Side-chain replacements in a minibinder against a Moniliophthora roreri serine protease inhibitor

The surface covered on this target, a serine protease inhibitor from Moniliophthora roreri, consisted mainly of a long loop rich in prolines and hydrophobic residues, together with a strand residue and a neighbouring loop. The binder was a helical protein of 94 residues. The structures here were modelled, so every effect on binding is a prediction rather than a measurement.

Target sequence: MSLKPGLYYIQNRRRYIGSSGEEPPNAQRVIVLPDGVRAPRWLVEKLDDDRYIIKVEEPDGSHASAATVDDKIFVRVEKSEAWHIIPDERGGKDSYVIASADERYKGWVAPEEPEDQILYRLLIVGPSFPPFYPPNETFQFLPVPRE

Starting binder: SSEANMSEEEYVRTLARLLGSDDEEEARELIEAEDNYLFAETDEDREEAAEALLEVVDRLDPDRAQQLRDAIQAGNVAYASYLLHQWVEEGYRQ

In silico complex, binder last:
């Protein structure tokens, strides 16, 4: 089922995803948050039937869009990139793979350790239908009400 | 749902065509070898699955088998997955 635009928390393996807060506001690393850190809300906007913009809501109410720099995921104020948000049918209705709209075999890969950055890598896609994806390539988008 | 079966059927049919076979069971055997390689739990299981996978692919296309062997020797499972799916997608789009 395609993801509806709206506000979400994003998780991988029950760990929240957010910006690091340690870089300049216009370009922050997207990381696996450590336990106990307040999770940010993510605004998911739809460009068309297939493509999304994924923005983190900063504490000051501003938004920064997910973008790639080399092999890593950042949130940037002045640059946005389009993503495919592909249902992970085996993982349930909240589970998705986030793939680049520009380099369609690449996408978000969560590292094993908290505080490490989300990577931009080639995705492993199992040969069955529906495909099986490794757990580090799946992200759960948990709806929140918009204010 | 019926759409899931149709998509898998198209994938299997494409593989069978690439293998030059009327027997979709050969294509399903390749799918199993690929799955065993991609999701092996131990290095020993992965090495065994890699040998089986390369044997099948080499019969199909020695140049593609060499690309796959290079990815496997480098330990780059994601690139091996990419190569396999890229090849099927190229055949399916035609």
């Amino acid at each position: 089922m395609s993801l509806k635009p709206g506000l979400y928390y994003i998780q991988n393996r029950r760990r929240y995803i957010g910006s690091s807060g340690e870089e300049p506001p216009n370009a922050q690393r997207v990381i696996v948050l450590p336990d106990g850190v307040r999770a940010p809300r993510w605004l998911v906007e739809k460009l068309d039937d297939d493509r999304y913009i994924i923005k983190v809501e900063e504490p000051d109410g501003s938004h920064a869009s997910a973008a790639t720099v080399d092999d890593k995921i950042f949130v940037r104020v002045e640059k946005s990139e389009a993503w495919h948000i592909i249902p992970d049918e085996r993982g349930g209705k909240d589970s998705y793979v986030i793939a680049s709209a520009d380099e369609r075999y690449k996408g978000w890969v969560a590292p094993e350790e908290p505080e490490d950055q989300i990577l931009y890598r080639l995705l492993i896609v199992g040969p069955s239908f529906p495909p099986f994806y490794p757990p580090n390539e799946t992200f759960q988008f948990l709806p929140v009400p918009r204010e | 749902s019926s759409e899931a079966n149709m998509s898998e059927e198209e994938y299997v049919r494409t593989l069978a065509r690439l293998l030059g076979s009327d027997d979709e069971e050969e294509a399903r055997e390749l799918i199993e070898a690929e799955d065993n390689y991609l999701f092996a739990e131990t290095d020993e299981d992965r090495e065994e699955a890699a040998e089986a996978l390369l044997e099948v692919v080499d019969r199909l296309d020695p140049d593609r088998a060499q690309q796959l062997r290079d990815a496997i020797q480098a330990g780059n499972v994601a690139y091996a997955s990419y190569l396999l799916h890229q090849w099927v997608e190229e055949g399916y789009r035609q």

Each mutant was made from, and compared with, the reference, meaning the best design up to that point.

F39W replaced the binder's Phe39, which lay on the second helix among target residues Ile124, Gly126, Phe132 and Pro134. The mutant was expected to be a weaker binder. It could not be placed reliably on the target, perhaps because the larger indole did not fit the space that held a phenyl ring.

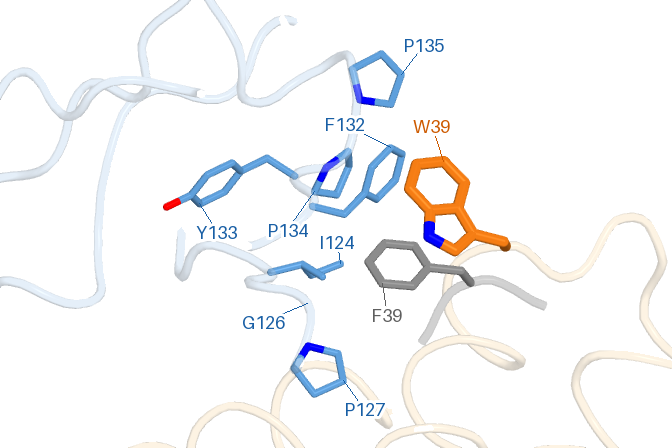
F39W overlaid on the reference pose, with the old side chain gray, the new one orange and target residues including Ile124, Phe132 and Pro134 blue. Only one of the repeated predictions is pictured each time, with dashes for its possible hydrogen bonds; the text follows the consensus of the predictions, so the two can differ.

T14A shortened the binder's Thr14, a first-helix residue with no consistent target contact. The replacement was predicted to be neutral. Alanine also stayed clear of the target, so the interface apparently had little to lose.

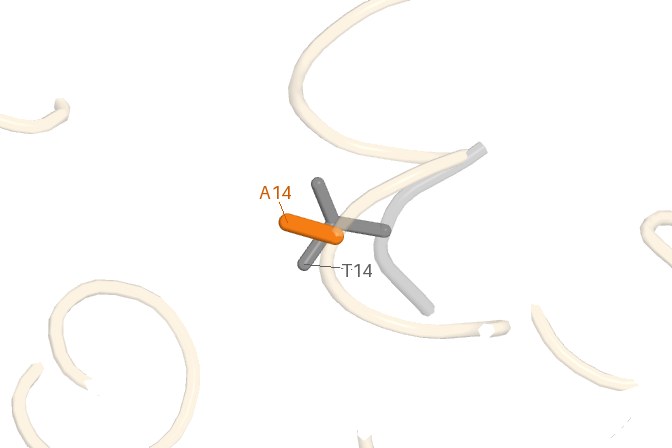
T14A, with no target residue close enough to draw.

A4Y and Y82E came together. Binder Ala4 had only grazed target Phe129, while Tyr82, on the fifth helix, rested against target Tyr105 and Leu122. The predicted effect was negative, and no dependable binding pose emerged. Putting a carboxylate against those largely nonpolar side chains was a plausible cause, although the added bulk at position 4 could have contributed.

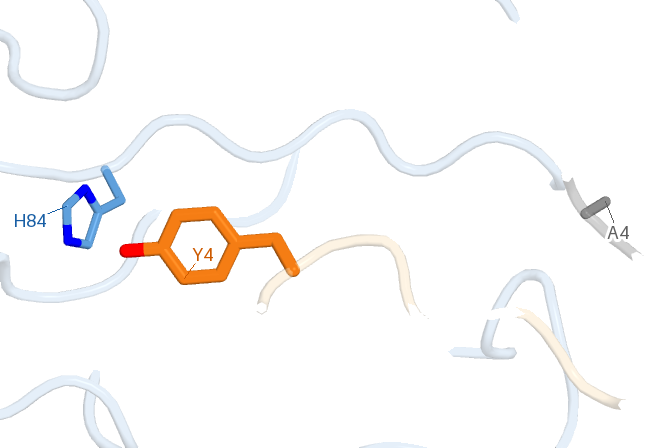
A4Y overlaid on the reference pose, near target His84.

S2P and E3K changed the binder's N-terminal loop, where neither Ser2 nor Glu3 had held a lasting contact. The modelled interface improved greatly, and this mutant became the reference. Pro2 settled against target Tyr105 and Val125, while Lys3 lay along Val125 and Pro127 and hydrogen bonded to the backbone of Gly126 and Pro127. Binder Ser81 lost its hydrogen bond to the target's Val125 backbone. Proline may have stiffened the terminus, and lysine can donate hydrogen bonds to exposed carbonyls, but their contributions could not be separated.

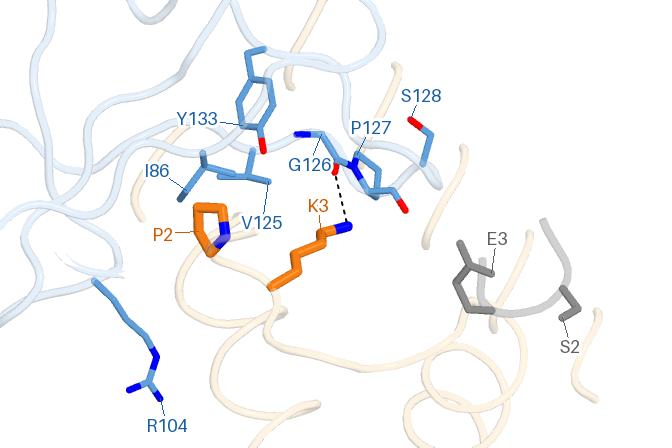
S2P and E3K, with the old binder overlaid on the new pose, near target Val125, Gly126 and Pro127.

L38S put a small polar residue in place of the binder's Leu38, which leaned on target Ile124 from the second helix. It was predicted to weaken binding severely. The model found no convincing pose, probably because serine could not supply leucine's hydrophobic surface.

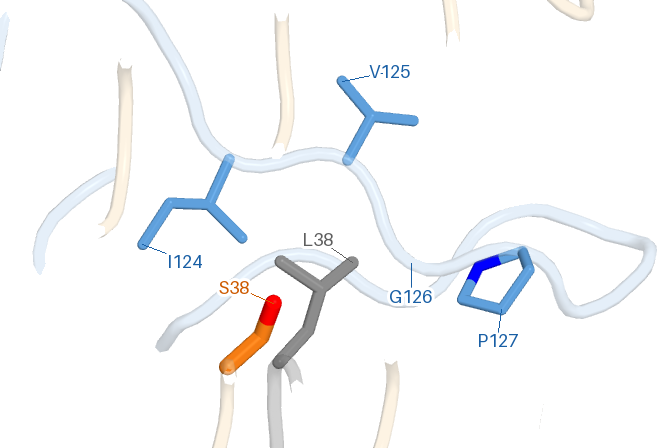
L38S beside target Ile124 through Pro127.

L38T tested threonine at the same contact with target Ile124. This too was predicted to be strongly deleterious, and the binder's placement was again uncertain. The extra methyl group apparently did not make up for a short, polar side chain.

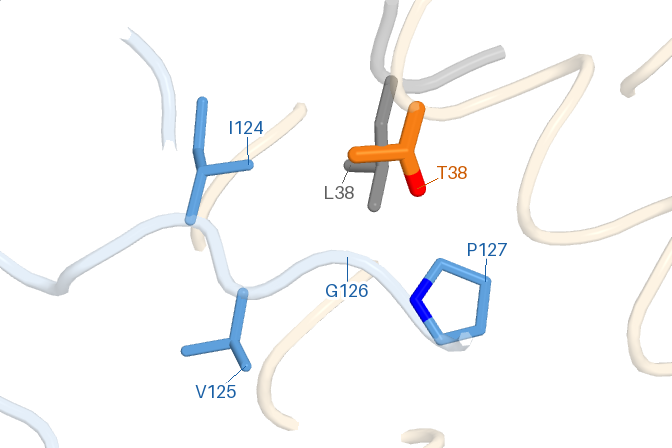
L38T beside target Ile124 through Pro127.

E34M replaced the binder's Glu34, a second-helix residue touching target Pro127. The mutant was expected to be a much stronger binder and took over as the reference. Met34 kept that contact, and binder Tyr11 now reached Pro127 as well. Binder Lys3 gained a hydrogen bond to the target's Ser128 backbone and a contact with Pro131. A flexible, uncharged side chain probably suited the proline ring better than a carboxylate did.

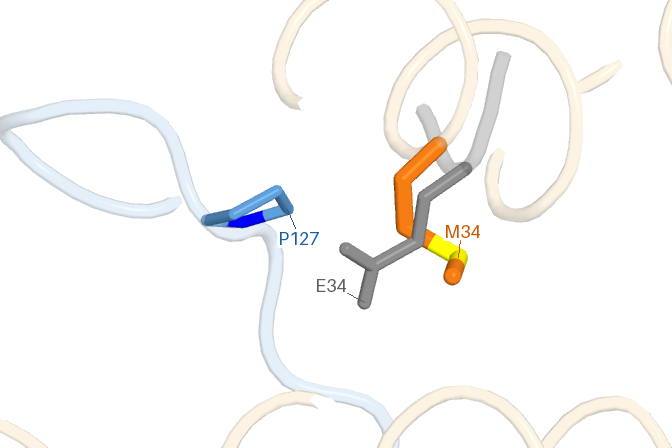
E34M next to target Pro127.

S7T and E41G altered two binder loops: Ser7 had just brushed target Phe129, and Glu41 had no regular partner on the target. Predicted binding was essentially unchanged. Thr7 made the same glancing contact and Gly41 made none, as might be expected at the periphery.

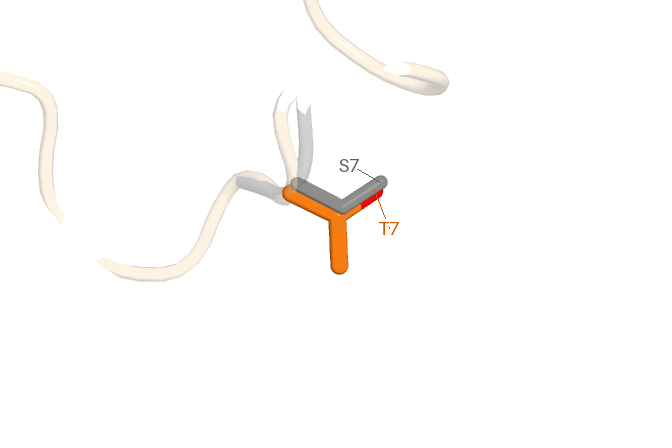
S7T, with no target residue within drawing range.

L54F and Q86M replaced the binder's Leu54, away from the interface on the third helix, and Gln86, which skimmed target Tyr105 from the fifth. The predicted effect was neutral. Phe54 remained out of contact, while binder Met86, His85 and Glu89 all pressed against target Tyr105. Binder Arg93 moved away from the like-charged target Arg104, but binder Ala78 lost target Ile124, so gains and losses may have cancelled.

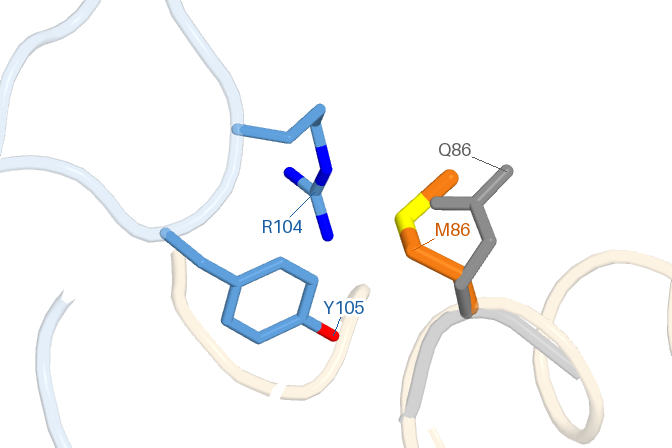
Q86M near target Arg104 and Tyr105.

Y82M removed the binder's aromatic ring from its place against target Tyr105 and Leu122. The modelled interface deteriorated sharply. Met82 touched only Tyr105, leaving Leu122 to binder Tyr79, and binder Lys3 lost its hold on target Gly126 and Pro127. As with the earlier mutant containing Y82E, the result suggested that a broad ring was needed to span this patch.

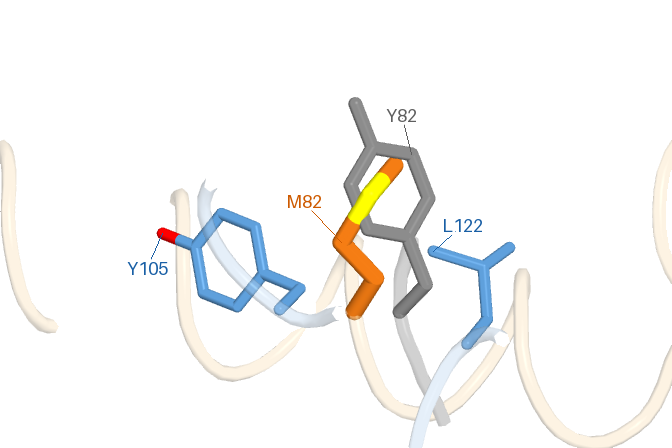
Y82M with target Tyr105 and Leu122.

P2S and E29R restored serine at binder Pro2, which had rested on target Tyr105, and reversed the charge of Glu29, a second-helix residue outside the interface. The pair was predicted to weaken binding. Neither new side chain held a target contact. Loss of the proline's packing was the simpler explanation, though an effect of Arg29 could not be excluded.

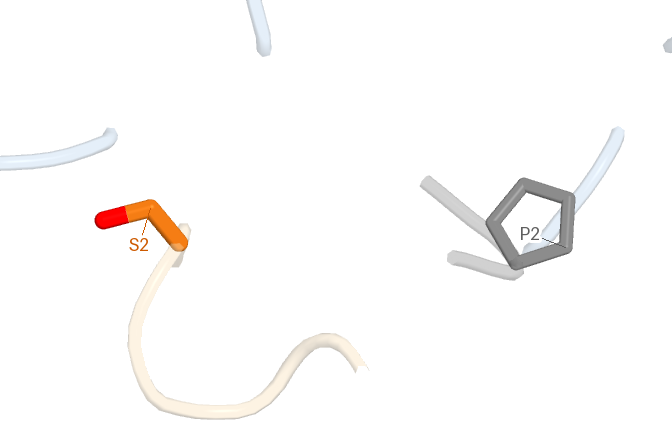
P2S, with the old binder overlaid on the new pose and no target residue near enough to draw.

Y11W and S81W introduced two tryptophans. Binder Tyr11 had contacted target Pro127 and Phe129, and Ser81, in the current reference, again hydrogen bonded to the target's Val125 backbone. A far weaker binder was expected, and no reliable complex was obtained. Crowding seemed likely, especially where a small serine had approached the target's main chain, but either replacement could have been responsible.

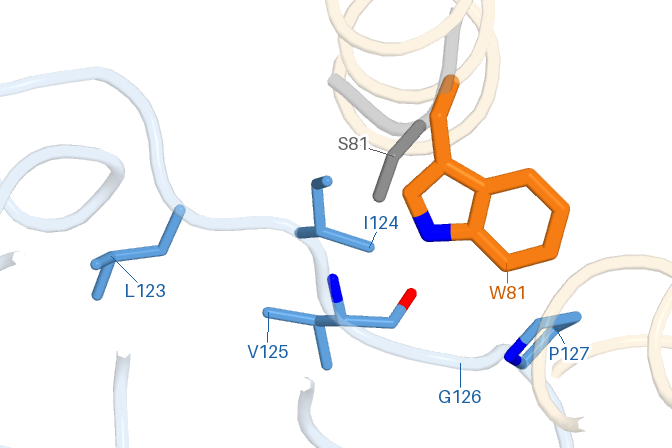
S81W overlaid on the reference pose, beside target Leu123 through Pro127.

Q86M was then made alone, at the binder glutamine that lightly touched target Tyr105. It was predicted to leave binding about the same. Methionine again made fuller contact with Tyr105, and binder Ala78 again lost target Ile124, suggesting a trade with no net benefit.

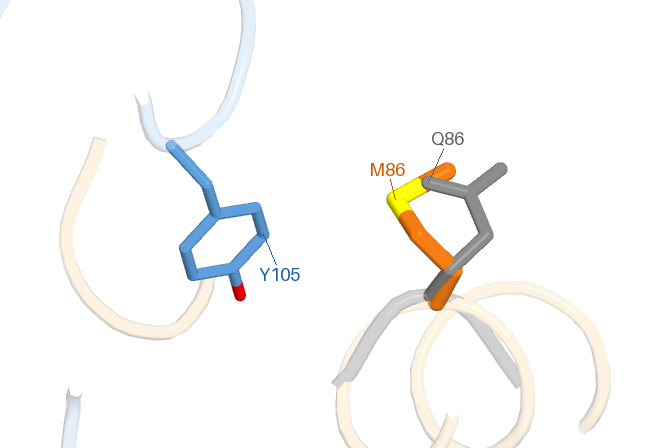
Q86M beside target Tyr105.

S81I and E89M removed polar groups from the binder's fifth helix. Ser81 had hydrogen bonded to the target's Val125 backbone, while Glu89 formed a salt bridge with target Arg104 and a hydrogen bond to Tyr105. The predicted effect was strongly negative, with no well-defined pose. Neither new side chain could make those polar interactions, although the pairing left open which loss mattered more.

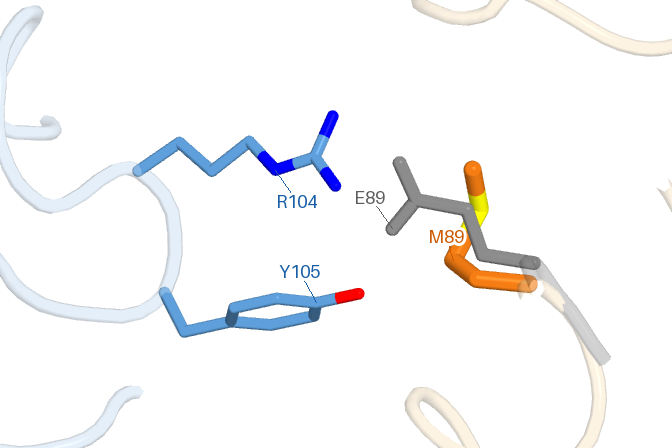
E89M overlaid on the reference pose, near target Arg104 and Tyr105.

L38I exchanged the binder leucine lying against target Ile124 for its isomer. The replacement was predicted to be deleterious, though less so than serine or threonine. Ile38 still touched Ile124, but binder Phe39 no longer did, and Lys3 lost its hydrogen bond to target Gly126. New contacts from binder Ser1 to target Arg104 and binder Tyr79 to target Leu122 did not compensate. Position 38 seemed to need leucine's shape as well as its hydrophobicity.

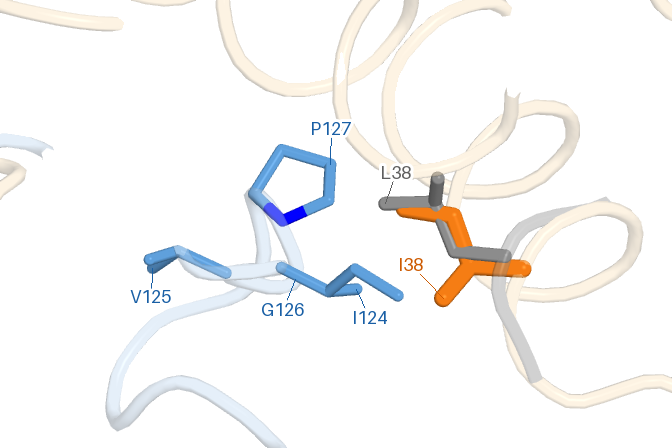
L38I beside target Ile124 through Pro127.

H85R and R93W came next. Binder His85 had hydrogen bonded to the target's Val125 backbone and touched Val125 and Pro127, while Arg93 sat near the like-charged target Arg104. The modelled interface deteriorated markedly. Arg85 lay against target Tyr105 and Val125 without the hydrogen bond, and Trp93 made no lasting contact. Binder Glu89 gained packing against target Tyr105, but Lys3 let go of Gly126 and Pro127. Any relief of charge repulsion was probably outweighed by these losses along the loop.

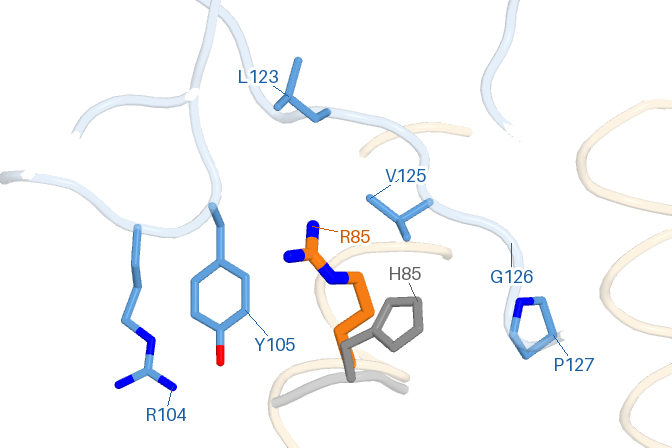
H85R among target Arg104, Tyr105, Val125 and Pro127.

V56L enlarged the binder's Val56, a third-helix residue that did not engage the target. No appreciable change in binding was predicted. Leu56 stayed outside the interface, and a new contact between binder Lys3 and target Val125 brought no evident advantage.

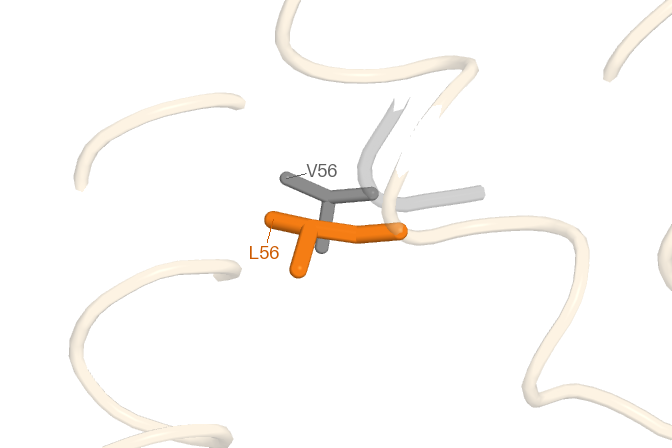
V56L, with no target residue close enough to show.

Y11R replaced the binder tyrosine lying against target Pro127 and Phe129. This mutant was expected to be a much weaker binder. Its position on the target could not be established, perhaps because a flexible, charged side chain was a poor substitute for an aromatic face against those rings.

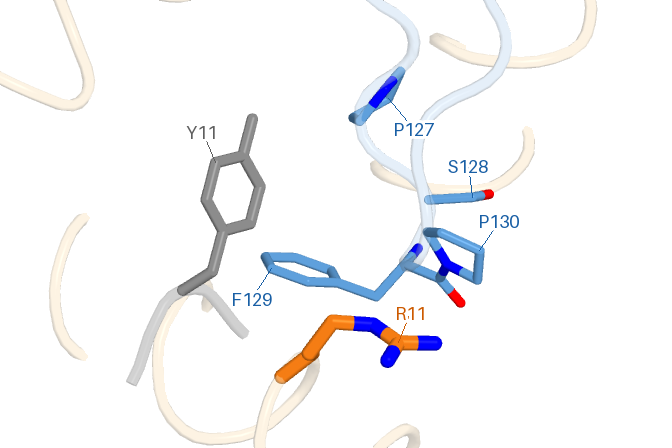
Y11R overlaid on the reference pose, near target Pro127 through Pro130.

The best design overall carried S2P, E3K and E34M. It was expected to be a much stronger binder than the starting design, and its interface was predicted with confidence.

Final binder: SPKANMSEEEYVRTLARLLGSDDEEEARELIEAMDNYLFAETDEDREEAAEALLEVVDRLDPDRAQQLRDAIQAGNVAYASYLLHQWVEEGYRQ

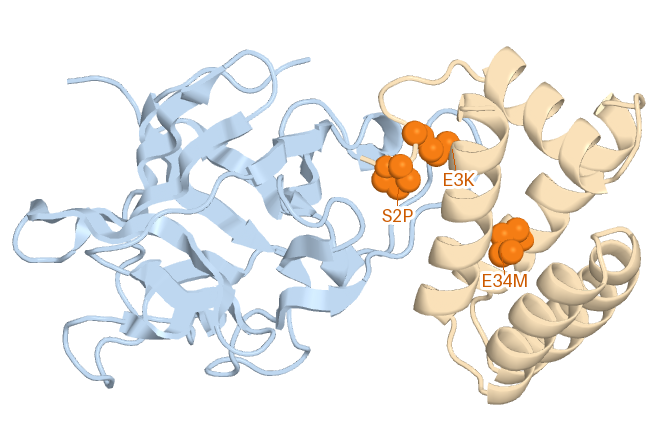
The final complex, with the target pale blue, the binder pale orange and the side chains that differ from the start as orange spheres.

Taken together, the predictions favored close nonpolar packing along the target's loop from Ile124 to Pro134. On the binder, that meant leucine at 38 and phenylalanine at 39 against target Ile124, methionine at 34 and tyrosine at 11 around target Pro127, and tyrosine at 82 across target Tyr105 and Leu122. Proline at 2 and lysine at 3 were favored as a pair, with the lysine bonding to the loop's backbone. Binder Ser81 and His85, facing the target's Val125 backbone, and Glu89, facing target Arg104, appeared worth keeping, though each was changed only alongside another replacement. The predictions argued against polar or beta-branched residues at 38, tryptophan at 39, giving up the rings at 11 and 82, and bulky side chains at 81. Changes away from the interface, or extra hydrophobic contact at 86, offered no predicted gain.